# An antibody Fv against the helix and strand face of a STAS domain

The binder covered a surface made of a helix, a neighbouring strand and the adjoining loops of a STAS domain-containing protein from Streptomyces. The binder was an antibody Fv, and both of its chains reached the target. All structures and binding effects described here were predicted by computation, and none was measured.

Target sequence: MTVRTHLHGDRAVLSPRGEIDCASVPLLDQALNGLPTVTSSVTLDIAEVTFMDSAGLHFVERLHAFGHRRRILARTRNWGSQPSRLREVARRP

Starting Fv: VH: EVQLVQSGAEVKKPGSSVKVSCKASGGTFNIFSYSWVRQAPGQGLEWMGVIIPVFDKINYAQKFQGRVTITADESTSTAYMELSSLRSEDTAVYYCARGEALNMGAGYWGQGTLVTVSS VL: NFMLTQPHSVSESPGKTVTISCTRSSGSIQFHFVQWYQQRPGSAPTTVIYENDERLSGVPDRFSGSIDSSSNSASLTISGLKTEDEADYYCQSGDYSLLLEVFGGGTKLTVL

Structure prediction before any mutation:
């Protein structure tokens, strides 16, 4: 998995490609924590994500907690249009 | 395409319970929020509660706490709302709505279920 | 908790532009998404604006949403008004940390 960070003014877009799982989530955490302090919004774009398990879903919840703590908007795009990229949902890992 | 198809209209007596179903299609069921919203005749939209199955999260509006139960069944892709101890003022159209889990809002709405509470 | 306040009614002529306001009573509106719902008489609500400014599929581009942090408000703007736009419009916002959704009281749009 790779993560692209696009900065457009004070808006950030994280664009992961590949599988989001326990082994790859640290790359997303690192990208999130590396965002400039002036960031006013962060978007997780999952258009190129091929798989996401429960570890990836927990990252999505942490993204919201990050936004709440930093008082910035956090959102996910292409989430609902990409169900074939989600193999494990509502599992109790 | 997203569809939310609700169960049919019901006529209930005061003191009874009603359980409304909302069958969802389009996408993986568990990763969305499912909200219940009602509308009494001539009134605005009133939020009742939400379930977010993937995060195992449920909350109810304080007005309905203790009378409402919201559940979800992944195997049938169906959300449910049960309202107990019905009164005449519970006469309303009950809607389910689906949104992105973090948004706490709706992108898609069911057709509505009329529940009439009459003596 | 917070409230969302909308005007009870607005009216305007066909072809003109109308703006419906939605003011948040406490906390900053810019940190939570705002939706706009349209409800025609006898019908279920439909979402016209999602996440502040995104039109859902099939919604005409004459519908737009915006946020004004200085007035702590959201706005739905409908340009080129048509008689078919006559409906009730609701704003709504939520708070994931509280698992809470709040609806505005609704605005009746009349197209004269």
């Amino acid at each position: 998995m790779t993560v692209r960070t696009h900065l457009h003014g004070d808006r950030a877009v994280l664009s992961p490609r590949g599988e989001i799982d326990c082994a790859s989530v640290p790359l997303l955490d690192q990208a999130l924590n590396g965002l400039p302090t002036v960031t006013s919004s962060v978007t997780l774009d999952i258009a190129e994500v091929t798989f996401m398990d429960s570890a990836g879903l927990h990252f999505v919840e942490r993204l919201h907690a990050f936004g709440h703590r930093r008082r910035i908007l956090a959102r996910t795009r292409n989430w609902g249009s990409q169900p074939s990229r989600l193999r494990e949902v509502a599992r109790r890992p | 395409e997203v569809q939310l198809v609700q169960s049919g209209a019901e006529v209930k007596k005061p003191g009874s319970s009603v359980k409304v179903s909302c069958k969802a299609s389009g996408g993986t069921f568990n990763i969305f929020s499912y909200s219940w919203v009602r509308q009494a005749p001539g009134q605005g939209l009133e939020w009742m509660g939400v379930i977010i199955p993937v995060f195992d999260k449920i909350n109810y509006a304080q007005k309905f706490q203790g009378r409402v139960t919201i559940t979800a069944d992944e195997s049938t892709s169906t959300a449910y709302m049960e309202l107990s101890s019905l009164r005449s003022e519970d006469t309303a159209v009950y809607y389910c709505a689906r949104g992105e889990a973090l948004n706490m809002g709706a992108g898609y709405w069911g057709q509505g279920t009329l529940v009439t509470v009459s003596s | 908790n917070f409230m969302l306040t909308q005007p009870h009614s607005v009216s305007e002529s066909p072809g003109k532009t109308v703006t419906i306001s939605c003011t948040r009573s406490s906390g900053s509106i810019q940190f939570h998404f705002v939706q706009w719902y349209q409800q025609r008489p006898g019908s279920a609500p439909t979402t016209v604006i999602y996440e502040n400014d995104e039109r859902l599929s099939g919604v005409p581009d004459r519908f737009s949403g915006s946020i004004d942090s200085s007035s702590n408000s959201a706005s739905l703007t409908i340009s080129g008004l048509k008689t078919e736009d006559e409906a009730d419009y609701y704003c709504q916002s939520g708070d994931y940390s509280l698992l809470l959704e709040v609806f505005g009281g609704g605005t009746k749009l009349t197209v004269l």

Residues are numbered sequentially along each chain, not by an antibody scheme. Each design was compared with the reference, meaning the best design up to that point, beginning with the starting Fv.

## The heavy-chain loops

Heavy-chain V54I, in CDR-H2, gave a large predicted gain. Valine had rested against target Leu57. Isoleucine kept that contact and also reached target Trp79 and Arg87. The pose shifted, bringing light-chain Phe31 onto target His68 and light-chain Tyr96 onto target Ala65. The extra carbon probably filled a nonpolar space better, although the shift may also have contributed. This design became the reference.

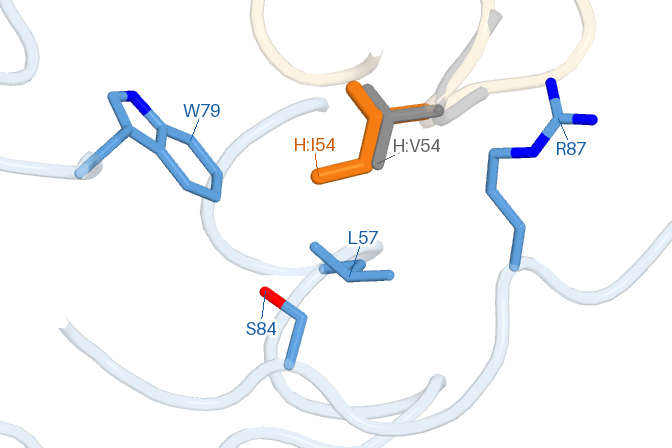
Heavy-chain V54I near target Leu57, Trp79 and Arg87, with the old binder overlaid on the new pose, the old side chain in gray, the new one in orange and target residues in blue. These views use one predicted model apiece and draw its polar contacts as dashes; only those that persist from model to model count as bonds in the text.

With heavy-chain A101L, in CDR-H3, the Fv was expected to be a stronger binder. Alanine had made no lasting contact, whereas leucine lay against target Trp79, and heavy-chain Leu102 picked up target Ala74. Covering the indole ring apparently outweighed the contacts that lapsed: heavy-chain Ile54 with target Trp79, light-chain Phe31 with target His68, and the packing of light-chain Tyr96 against target Glu61. The edit was carried forward.

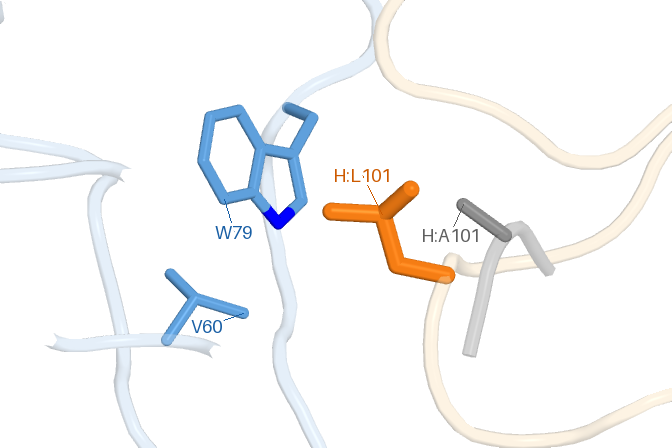
Heavy-chain A101L beside target Val60 and Trp79.

Heavy-chain N30Y, in CDR-H1, left predicted binding about the same. Asparagine had no stable partner in the reference. Tyrosine hydrogen-bonded to the backbone of target Pro83 and leaned on target Arg87, while heavy-chain Glu74 formed a salt bridge with target Arg91. These additions may have only repaid the cost of taking polar groups out of water. The edit was not kept.

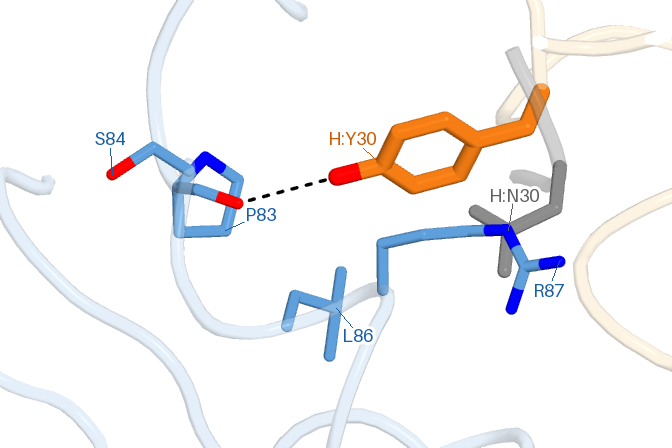
Heavy-chain N30Y with target Pro83, Ser84, Leu86 and Arg87.

## The target strand and the loop beyond it

Light-chain E51N, in CDR-L2, brought a large predicted loss. Glutamate had lain against target Arg75 and formed salt bridges with both it and target Arg77. Asparagine offered only a backbone hydrogen bond to that Arg75. Heavy-chain Leu102 also lost target Ala74, although light-chain Tyr96 regained its packing against target Glu61. A shorter, neutral amide seemed a poor substitute for a carboxylate between arginines.

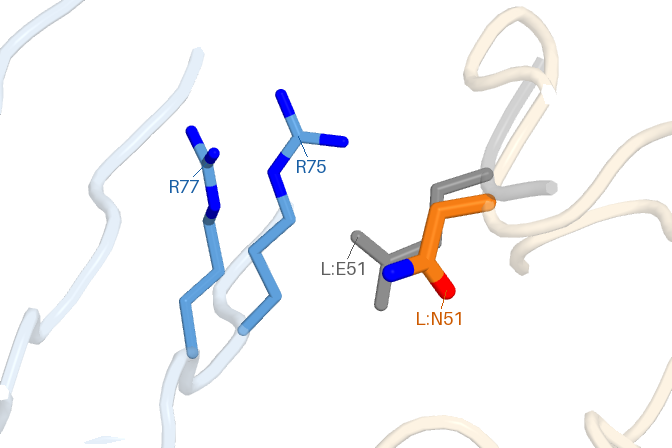
Light-chain E51N facing target Arg75 and Arg77.

Predicted binding hardly moved with heavy-chain G27N, in CDR-H1. Glycine had only grazed target Gly80, while asparagine hydrogen-bonded to that residue's backbone, and heavy-chain Ile54 gained target Ala90. The new bond was perhaps worth little more than one to water. The reference stayed as it was.

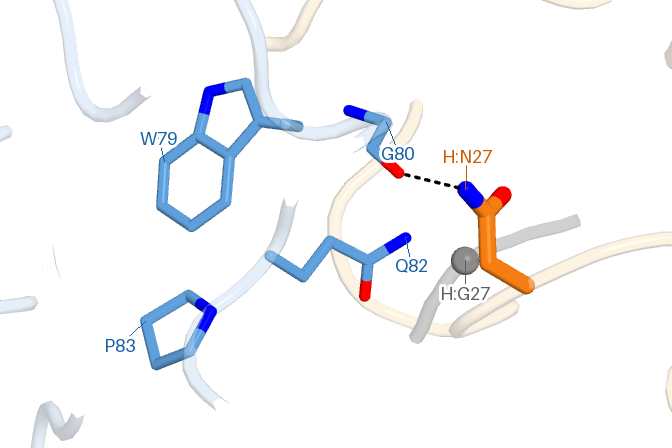
Heavy-chain G27N near target Trp79, Gly80, Gln82 and Pro83.

Heavy-chain F32H, in the same loop, produced neither a clear predicted gain nor a loss. Phenylalanine had touched target Trp79 and Gly80, and the smaller, more polar histidine merely brushed the tryptophan. This suggested that the phenyl ring's contacts contributed little. The edit was set aside.

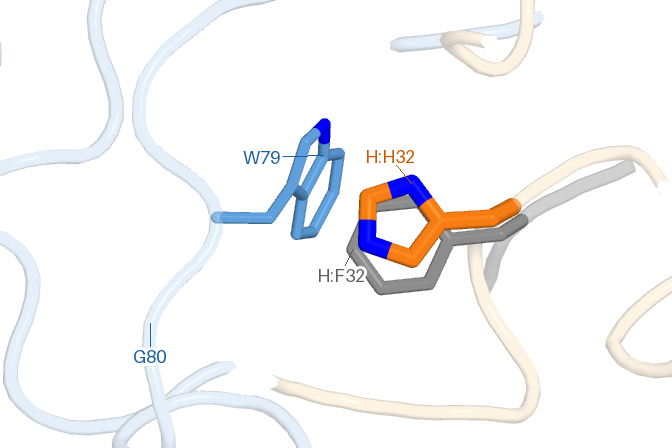
Heavy-chain F32H next to target Trp79 and Gly80.

The design with light-chain F33L, in CDR-L1, was expected to be a much weaker binder. Phenylalanine had stretched across target Leu73, Ala74 and Arg75. Leucine kept the outer contacts but missed the alanine, which heavy-chain Leu102 also lost. A broad, flat ring probably covered this strand in a way that a branched side chain could not, even though both were hydrophobic.

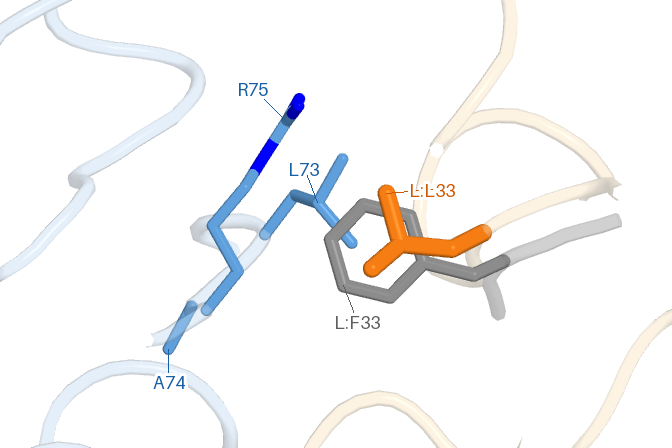
Light-chain F33L over target Leu73, Ala74 and Arg75.

A predicted loss followed light-chain E54Q, in CDR-L2. The glutamate's salt bridge with target Arg75 gave way to a glancing contact with target Arg77, and heavy-chain Leu102 again left target Ala74. Glutamine is nearly the same size and shape as glutamate, so the missing charge was the likely cause.

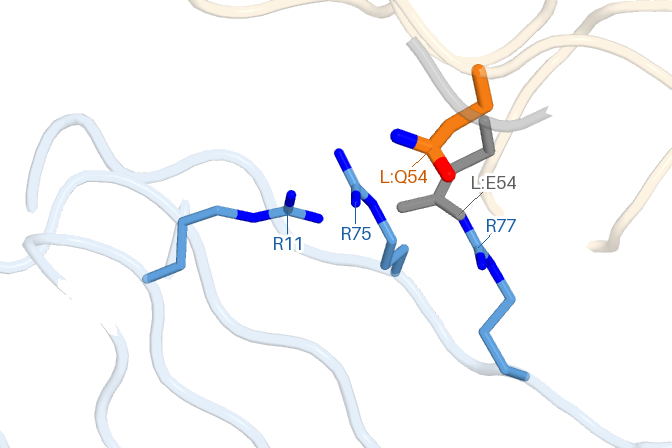
Light-chain E54Q with target Arg11, Arg75 and Arg77.

## Around target Trp79

Heavy-chain L101V was expected to make a weaker binder. Leucine had reached target Trp79, but valine held no steady contact, and heavy-chain Leu102 lost target Ala74. Like the original alanine, valine was nonpolar but apparently too short to meet the ring.

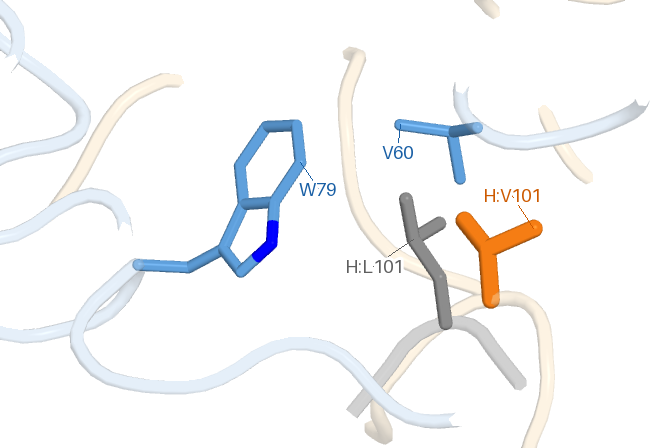
Heavy-chain L101V beside target Val60 and Trp79.

For heavy-chain I31D, in CDR-H1, the predicted loss was large. Isoleucine had nestled against target Trp79 and Leu86. Aspartate still touched the tryptophan and even hydrogen-bonded to it, but no longer met the leucine. Placing a charge in this nonpolar patch probably cost far more than the hydrogen bond returned.

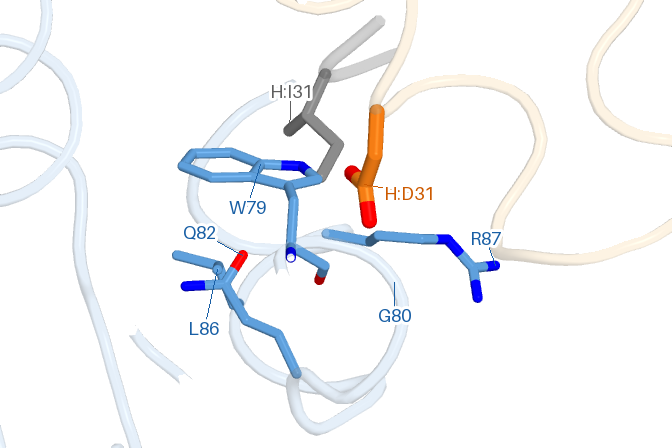
Heavy-chain I31D among target Trp79, Gly80, Gln82, Leu86 and Arg87.

Heavy-chain L101T gave a predicted loss. Threonine gave up the leucine's contact with target Trp79 and found no replacement. No other contact changed, which strengthened the inference that reach was what alanine, valine and threonine all lacked. Leucine remained in the reference.

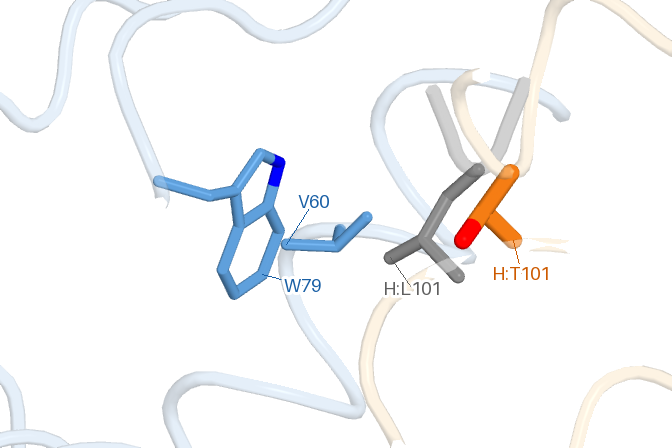
Heavy-chain L101T near target Val60 and Trp79.

## The target helix

With light-chain Y96F, in CDR-L3, the Fv was expected to bind about as well as the reference. Removing the hydroxyl removed the hydrogen bond to target Glu61, while the ring stayed against target His64. The hydrogen bond therefore seemed dispensable, but with no improvement the edit was not adopted.

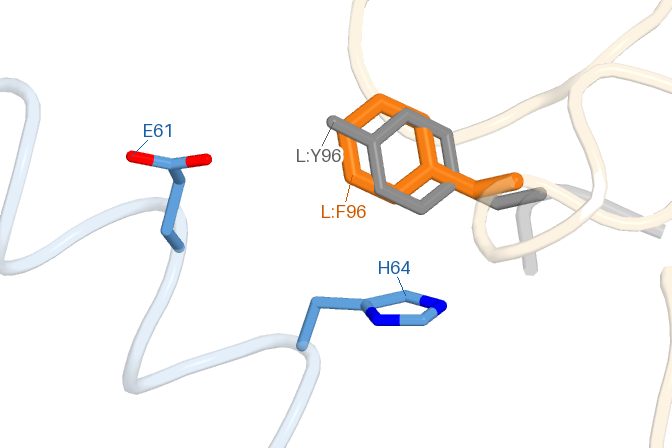
Light-chain Y96F with target Glu61 and His64.

Heavy-chain F55M, in CDR-H2, was expected to yield a weaker binder. Methionine met target Leu57 and Glu61 just as phenylalanine had, so its partners did not explain the result. Elsewhere, heavy-chain Leu102 lost target Ala74 and light-chain Tyr96 gained packing against target Glu61. A rigid ring may have fitted the helix better than a flexible chain.

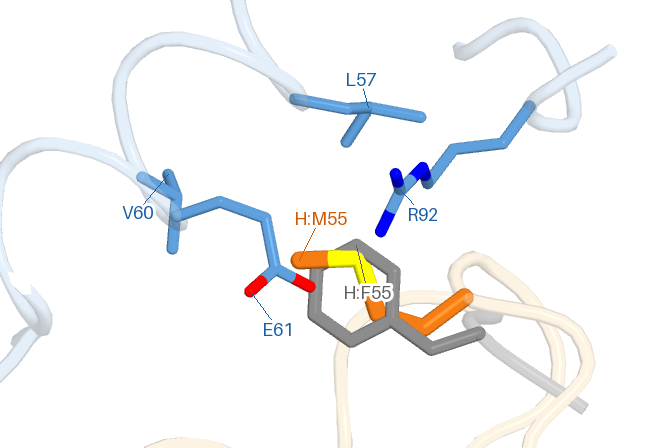
Heavy-chain F55M near target Leu57, Val60, Glu61 and Arg92.

## The base of CDR-H3

Heavy-chain G107K produced a predicted gain. Glycine had made no stable contact. Lysine put its positive charge near target Arg77, which would ordinarily be unfavourable, so its own contact did not account for the outcome. However, light-chain Tyr50, a framework residue, now lay against that arginine, and the benefit may have been indirect. This design became the reference.

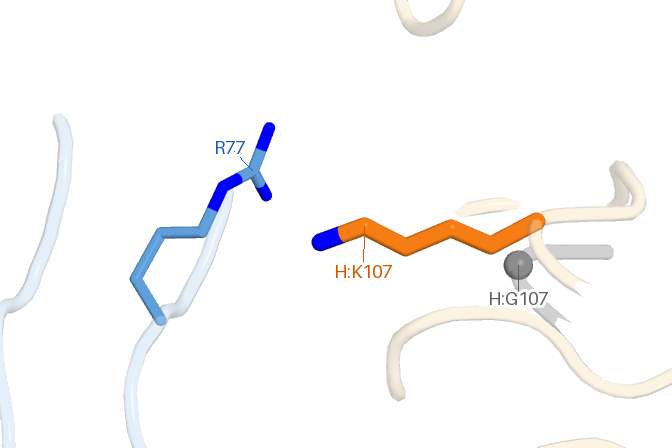
Heavy-chain G107K beside target Arg77.

Heavy-chain K107L led to a large predicted loss. Unlike lysine, leucine did not stay near target Arg77 or any other target residue. Light-chain Tyr50 came away from the arginine, and heavy-chain Leu102 lost target Thr76. Bulk alone evidently did not reproduce the lysine's effect, which may have depended on a long, charged side chain positioning its neighbours. Lysine was retained.

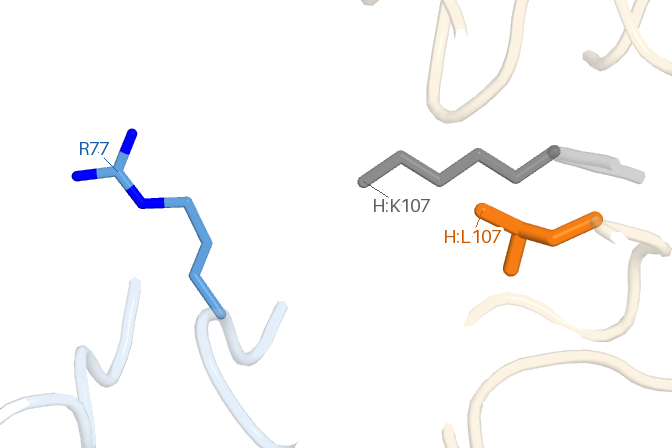
Heavy-chain K107L beside target Arg77.

## The whole interface

The best design carried heavy-chain V54I+A101L+G107K with an unchanged light chain. It was expected to be a much stronger binder than the starting Fv, and its interface was modelled with confidence.

Final Fv: VH: EVQLVQSGAEVKKPGSSVKVSCKASGGTFNIFSYSWVRQAPGQGLEWMGVIIPIFDKINYAQKFQGRVTITADESTSTAYMELSSLRSEDTAVYYCARGELLNMGAKYWGQGTLVTVSS VL: NFMLTQPHSVSESPGKTVTISCTRSSGSIQFHFVQWYQQRPGSAPTTVIYENDERLSGVPDRFSGSIDSSSNSASLTISGLKTEDEADYYCQSGDYSLLLEVFGGGTKLTVL

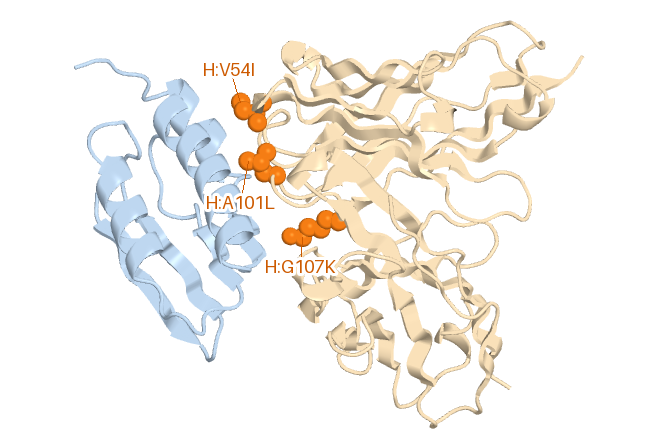
The final complex, with the target in pale blue, the binder in pale orange and the side chains of heavy-chain V54I+A101L+G107K as orange spheres.

Around target Leu57 and Trp79, the predictions favored hydrophobic side chains with enough reach: heavy-chain Ile54 and Phe55 against the leucine, and heavy-chain Ile31 and Leu101 against the tryptophan. Along the strand, they favored an aromatic ring at light-chain position 33 and acids at light-chain positions 51 and 54, facing target Arg75 and Arg77. In the final model, light-chain Glu54 paired with target Arg77. At heavy-chain position 107, lysine was preferred to glycine or leucine, for reasons that remained uncertain.

Other contacts were present but never tested by an edit. Heavy-chain Leu102 spanned the helix and strand, light-chain Phe31 met target Arg71, and salt bridges joined heavy-chain Lys57 to target Glu61 and light-chain Asp53 to target Arg11.

The predictions argued against neutralising light-chain Glu51 or Glu54, placing an acid at heavy-chain position 31, shortening heavy-chain Leu101, or trading the rings of light-chain Phe33 and heavy-chain Phe55 for nonaromatic side chains. Hydrogen bonds added at heavy-chain positions 27 and 30, or removed at light-chain position 96, made little predicted difference. Overall, the predictions favored close nonpolar packing on the target's hydrophobic patch and well-placed carboxylates against its arginines.